The target was a fluoroacetyl-CoA-specific thioesterase-like domain-containing protein from Bacteroidota, possibly a single domain of it: MEIGKKLIIEKLVKESDTAAYYGSGFLHVFATPAMIALMEQSAHLLAKFSLTDTQDTVGIEVNVKHTRATPLGAKVYAEAELVAIDGKKLTFKVKAFDDSGSIGEGTHIRYIINPSKYMDRLS

The starting binder was a 119-residue nanobody: QVQLQESGGGLVQAGGSLRLSCAASGFTSIILLTGWYRQAPGKEREFVAAINFDDTLGYADSVKGRFTISRDNAKNTVYLQMNSLKPEDTAVYYCAAEEKGSRGSKRYWGQGTQVTVSS

Predicted complex (target, then binder):
Amino acid sequence: MEIGKKLIIEKLVKESDTAAYYGSGFLHVFATPAMIALMEQSAHLLAKFSLTDTQDTVGIEVNVKHTRATPLGAKVYAEAELVAIDGKKLTFKVKAFDDSGSIGEGTHIRYIINPSKYMDRLS
Amino acid sequence: QVQLQESGGGLVQAGGSLRLSCAASGFTSIILLTGWYRQAPGKEREFVAAINFDDTLGYADSVKGRFTISRDNAKNTVYLQMNSLKPEDTAVYYCAAEEKGSRGSKRYWGQGTQVTVSS
Repeated sequence: MEIGKKLIIEKLVKESDTAAYYGSGFLHVFATPAMIALMEQSAHLLAKFSLTDTQDTVGIEVNVKHTRATPLGAKVYAEAELVAIDGKKLTFKVKAFDDSGSIGEGTHIRYIINPSKYMDRLS
Repeated sequence: QVQLQESGGGLVQAGGSLRLSCAASGFTSIILLTGWYRQAPGKEREFVAAINFDDTLGYADSVKGRFTISRDNAKNTVYLQMNSLKPEDTAVYYCAAEEKGSRGSKRYWGQGTQVTVSS
């Protein structure tokens, strides 16, 4: 796992990704929580391919801005870049964009865990 | 009895194309992520491409624009279309799938398929 590694993921904005569907607004545009989920998916996958089969990550912080709307049916992208490692704590710079440019950016923090042990602590 | 069976590897000249297939069987729960990884001689296994259960797609920088991952749910098969192949793409390509579990996920690996790109 190397600082500076990046991953871009992409999808089409579906009805289930809209503010109207989430209930976070009434407009049929790409929802802020959906943008955050896409950014988190990018960071999760970027970490996952460098981890062992007994490791995963959980998100512990999201600090982002959503700066421009994207309509239903448009293509959206999220990029995660690993910018810091402190023991089990991974810090990412996250960006989102559509075909017209930037729509959001910020930081995301994930923590490396063993899923079995992590889930044991919840019971 | 979970199986991932890769096919479609082979020898191809630089600039050529190949299509890899990963057929899944024996899964009893939802497959959260299916991906392609590759390992060249003397190197660590590296991520190539993945498709999530919600059809979100991801690509390594080295293959973006040249490789396309897709899924046919009726056949339980994930494809990797590899265009504009380079000698640097020579590797054993592995399919991997993450199955949903109650305590996390379980990763399964295919046997691998050799891709050799000659100059």

Numbering runs sequentially along each chain, not by an antibody scheme. All structures and outcomes were computed rather than measured, each effect coming from a comparison of predicted interfaces.

The site spanned strands, helices and loops. The binder's CDR2 lay along the target strand carrying Ile9 and Glu10 and reached Lys14, while framework Tyr37 and Phe47 rested against target Phe49. In CDR3, Arg103 and Arg107 paired with target Asp120 and Asp53, respectively. Each variant was built on and compared with the reference, meaning the best design so far.

## Variant 1: position 55

With glutamate in place of Asp55 in CDR2, the binder was predicted to bind about as strongly as before. The aspartate had formed a salt bridge with target Lys14, whereas the longer glutamate found no lasting partner. That bridge apparently contributed little, and the starting design remained the reference.

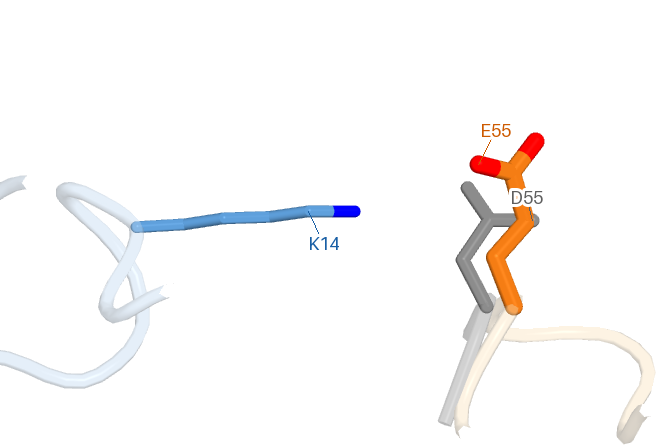
Glutamate (orange) in place of binder Asp55 (gray), with target Lys14 (blue). In every panel, a dashed line is a polar contact in that particular model; only those that persist from model to model count as bonds in the text.

## Variant 2: positions 57 and 107

When methionine in place of Leu57 (CDR2) and tyrosine in place of Arg107 (CDR3) were introduced together, predicted binding was greatly weakened. Leu57 had shared a backbone hydrogen bond with target Glu10. Arg107 had paired with target Asp53 and hydrogen-bonded to the backbone of target Lys48, despite that lysine's like charge. The variant could not be placed reliably on the target, so no new contacts could explain the loss or divide the blame. Neither replacement was kept.

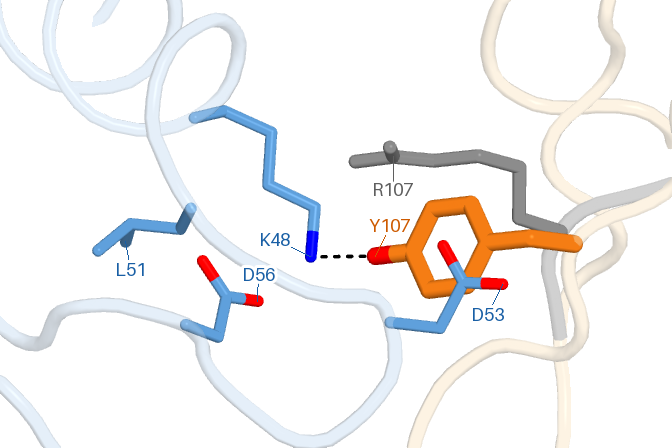
Tyrosine in place of binder Arg107, with target Lys48, Leu51, Asp53 and Asp56.

## Variant 3: position 104

The variant with tyrosine in place of Gly104 in CDR3 was predicted to bind more favorably than the reference. Glycine had only grazed target Pro115, but tyrosine lay against Pro115, Ser116 and Met119, and covering this helical patch with a broad ring probably explained the gain. Binder Arg103 also reached Met119, and binder Asp54 gained a salt bridge with target Lys11, although Arg103 and Arg107 each lost a hydrogen bond to the target backbone. This variant became the reference.

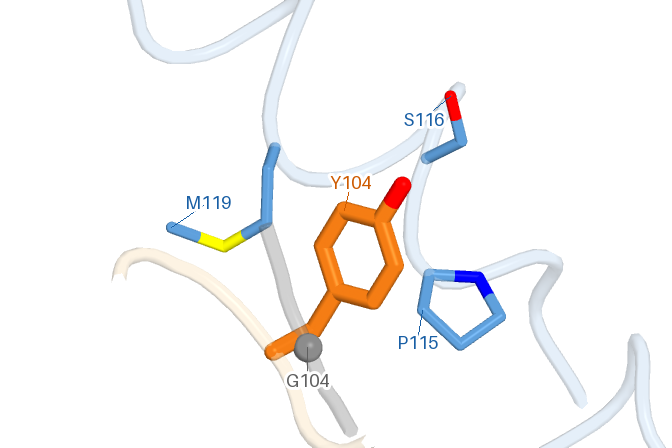
Tyrosine in place of binder Gly104, with target Pro115, Ser116 and Met119.

## Variant 4: position 58

When leucine was introduced in place of Gly58 in CDR2, predicted binding declined sharply. Glycine had lightly touched target Ile8 and Ile9, while leucine pressed against Ile9 and Leu45. Added hydrophobic contact usually looks attractive, but this bulky side chain may have kept the surrounding interface from seating properly. The leucine was discarded.

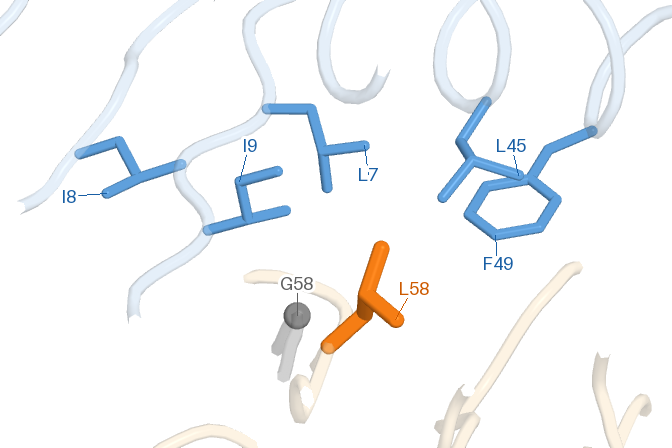
Leucine in place of binder Gly58, with target Leu7, Ile8, Ile9, Leu45 and Phe49.

## Variant 5: positions 58 and 98

With alanine in place of Gly58 and aspartate in place of Glu98 in CDR3, the binder was predicted to bind more strongly. Alanine stayed in light contact with target Ile8 and Ile9 and also brushed Leu7. Glu98 had hardly engaged target Lys48, whereas the shorter aspartate formed a salt bridge with it. Binder Arg107 lost its bridge to target Asp53. The new charge pair was a plausible source of the gain, but the two effects could not be separated. Both replacements entered the reference.

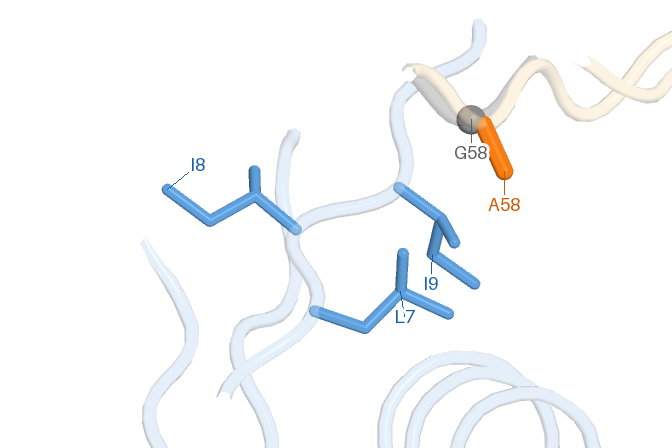
Alanine in place of binder Gly58, with target Leu7, Ile8 and Ile9.

## Variant 6: position 104

When leucine was put in place of Tyr104, modelled binding was weakened. Leucine met the same target residues, Pro115, Ser116 and Met119, though binder Arg107 no longer rested against target Asp53. Sharing partners does not guarantee an equal fit, and a flat ring may have matched this surface better than a branched chain. Tyrosine stayed.

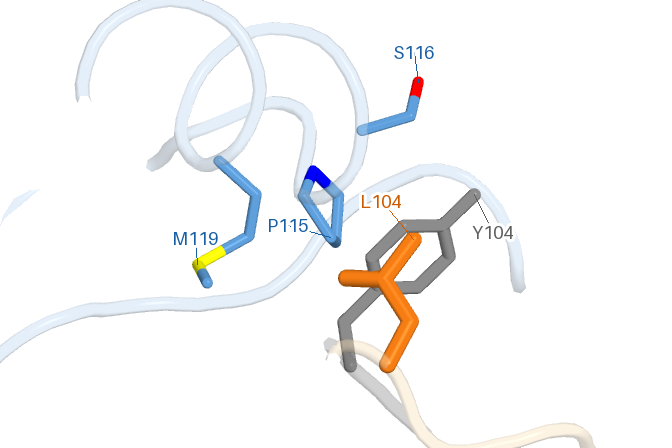
Leucine in place of binder Tyr104, with target Pro115, Ser116 and Met119.

## Variant 7: position 98

The variant with threonine in place of Asp98 was predicted to bind less favorably than the reference. Neutral threonine lost the salt bridge to target Lys48 and made no stable contact. Binder Arg107 traded packing against target Asp53 for a salt bridge, and binder Tyr104 lost its packing against target Met119. The result suggested that a short acidic side chain suited position 98, and aspartate was retained.

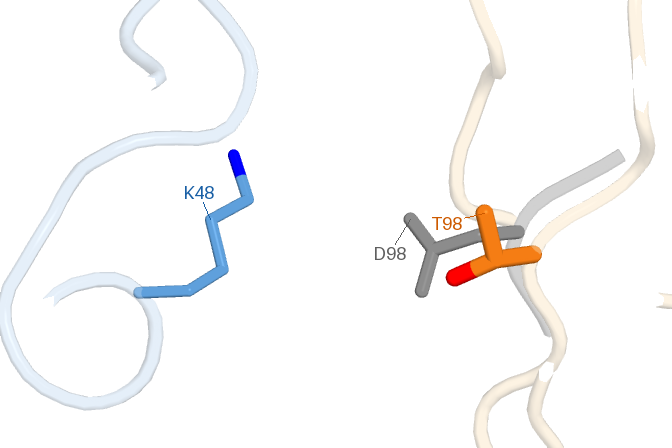
Threonine in place of binder Asp98, with target Lys48.

## Variant 8: position 52

When aspartate was introduced in place of Asn52 in CDR2, predicted binding improved. Asparagine had only skimmed target Gln41, but the similarly sized aspartate hydrogen-bonded to it, perhaps because a carboxylate is the stronger acceptor. Nearby, binder Asp54 gained a salt bridge with target Lys14, which may also have helped, while approaching the like-charged target Asp17. Binder Leu33 eased away from target Leu45. This variant became the reference.

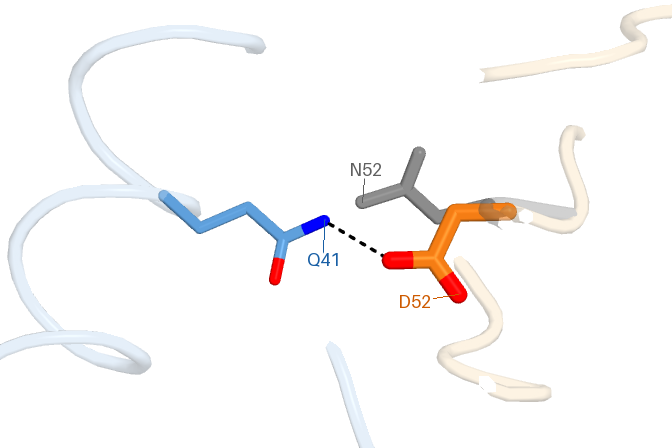
Aspartate in place of binder Asn52, with target Gln41.

## Variant 9: position 57

With lysine in place of Leu57, the binder was expected to bind about as strongly as before. Packing against target Glu10 disappeared, but the backbone hydrogen bond to it survived, and binder Thr56 gained contact with target Lys11. A bond between backbones needs no particular side chain, which may explain the tolerance. Leucine stayed.

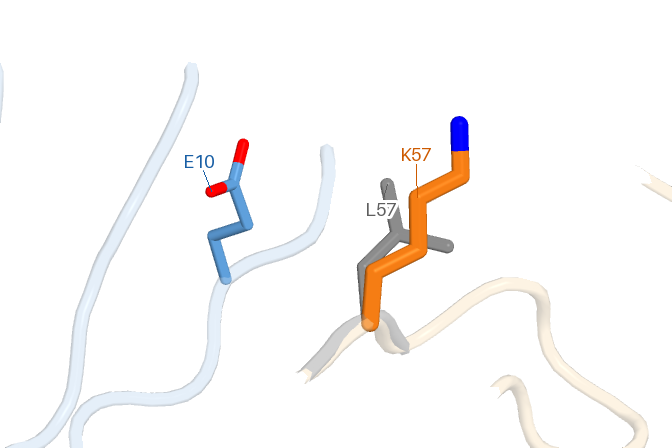
Lysine in place of binder Leu57, with target Glu10.

## Variant 10: position 56

When valine was put in place of Thr56 in CDR2, computed binding was left essentially unchanged. Valine kept threonine's contacts with target Ile9 and Gln41 and added Lys11 and Leu38. The two side chains have nearly the same shape, which probably mattered more than the hydroxyl group or the extra neighbors. The reference kept threonine.

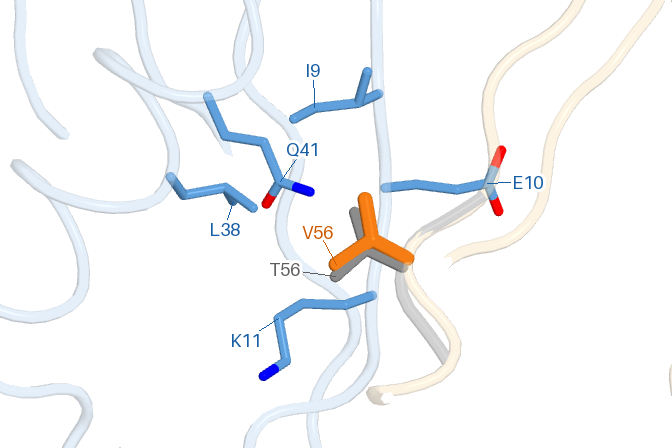
Valine in place of binder Thr56, with target Ile9, Glu10, Lys11, Leu38 and Gln41.

## Variant 11: positions 54 and 104

The variant with tryptophan in place of Asp54 in CDR2 and serine in place of Tyr104 was predicted to bind less favorably than the reference. Tryptophan merely brushed target Lys11 and Lys14, giving up the salt bridges to them and the backbone hydrogen bond to Lys14. Serine retained only a faint touch on target Pro115. Binder Leu33 regained its packing against target Leu45, and binder Arg107 its bridge to target Asp53. Either replacement, or both, could have caused the decline, and neither was kept.

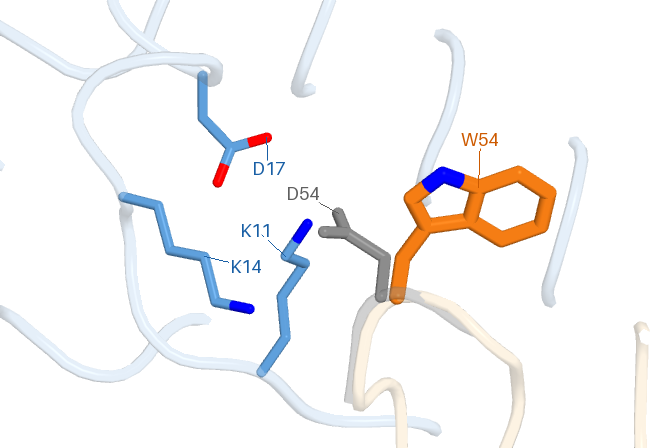
Tryptophan in place of binder Asp54, with target Lys11, Lys14 and Asp17.

## Variant 12: position 55

When methionine was introduced in place of Asp55, predicted binding held steady. The salt bridge to target Lys14 gave way to glancing contacts with Glu10 and Lys11. Binder Asp54 also lost its backbone hydrogen bond to Lys14, and binder Leu57 its packing against Glu10, at no evident cost. The reference was unchanged.

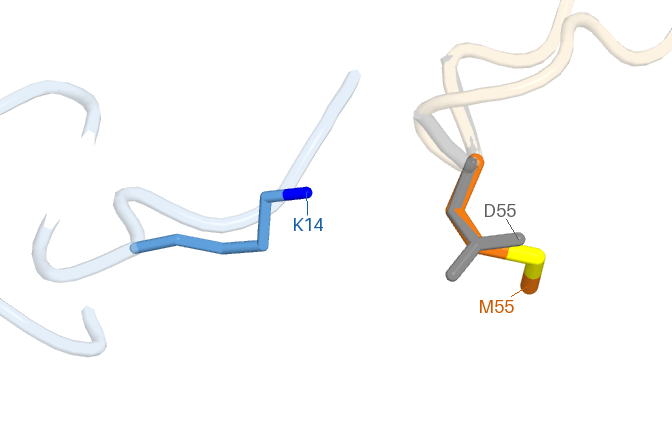
Methionine in place of binder Asp55, with target Lys14.

## Variant 13: position 55

With threonine in place of Asp55, modelled binding was about as strong as before. Threonine only grazed target Glu10, Lys11 and Lys14, while binder Thr56 settled against Lys11. The salt bridge from position 55 again seemed dispensable, but without a gain, aspartate stayed.

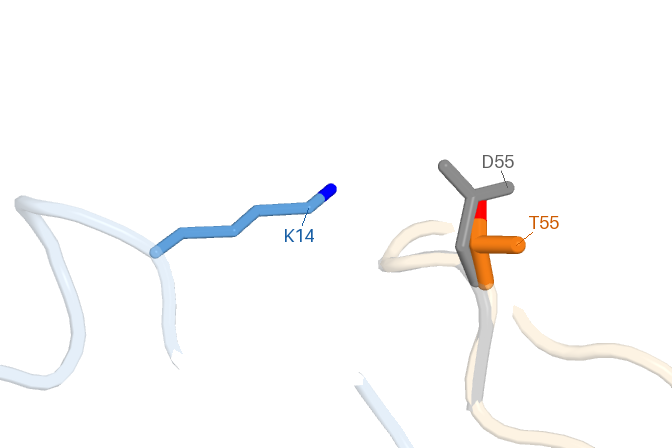
Threonine in place of binder Asp55, with target Lys14.

## Variant 14: position 33

When threonine was put in place of Leu33 in CDR1, predicted binding was essentially unaffected. Leucine had lightly touched target Leu45 and Phe49, and threonine had no persistent partner. Binder Thr56 and Ala58 gained packing against target Lys11 and Ile9, respectively. Binder Tyr37 and Leu57 lost theirs against target Phe49 and Glu10, and binder Asp98 lost its bridge to target Lys48. The contacts did not explain why these losses were tolerated. Leucine was retained.

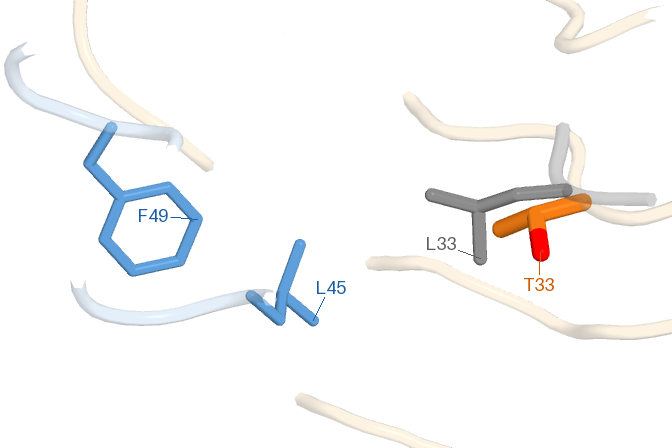
Threonine in place of binder Leu33, with target Leu45 and Phe49.

## Variant 15: position 55

The variant with glutamate in place of Asp55, now built on the updated reference, was expected to bind about as favorably as that reference. Glutamate again gave up the bridge to target Lys14, this time skimming Glu10 and Lys11, consistent with a permissive position. It was not carried forward.

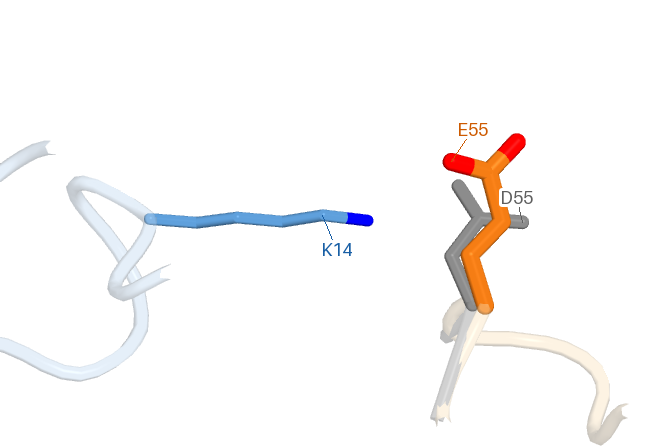
Glutamate in place of binder Asp55, with target Lys14.

## What the target wants

The best design was variant 8, predicted to bind far better than the start and modelled with a confident interface. It carried aspartate in place of Asn52, alanine in place of Gly58, aspartate in place of Glu98 and tyrosine in place of Gly104.

Its sequence was: QVQLQESGGGLVQAGGSLRLSCAASGFTSIILLTGWYRQAPGKEREFVAAIDFDDTLAYADSVKGRFTISRDNAKNTVYLQMNSLKPEDTAVYYCAADEKGSRYSKRYWGQGTQVTVSS

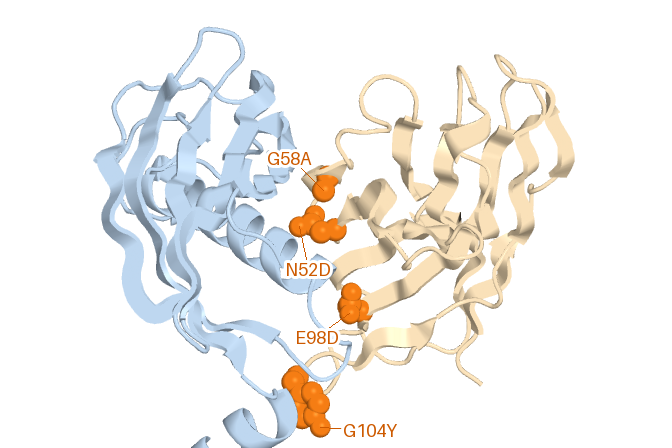
The whole final complex, with the target pale blue, the binder pale orange and side chains that differ from the start as orange spheres.

The predictions favored an aromatic ring at binder position 104, against target Pro115, Ser116 and Met119, and short acidic side chains at 52 and 98, facing target Gln41 and Lys48. Binder Asp54, paired with target Lys11 and Lys14, and Arg107, beside target Asp53, also seemed worth keeping, although neither was replaced alone. Binder Tyr37 and Phe47 against target Phe49, Arg103 against target Asp120 and Trp109 against target Asp53 supported the modelled interface but went untested.

Position 58 appeared to need a small residue, whereas positions 33, 55, 56 and 57 tolerated the single replacements tried. The predictions argued against bulk at 58, giving up the ring at 104, removing the charge at 98, and combining methionine at 57 with tyrosine at 107.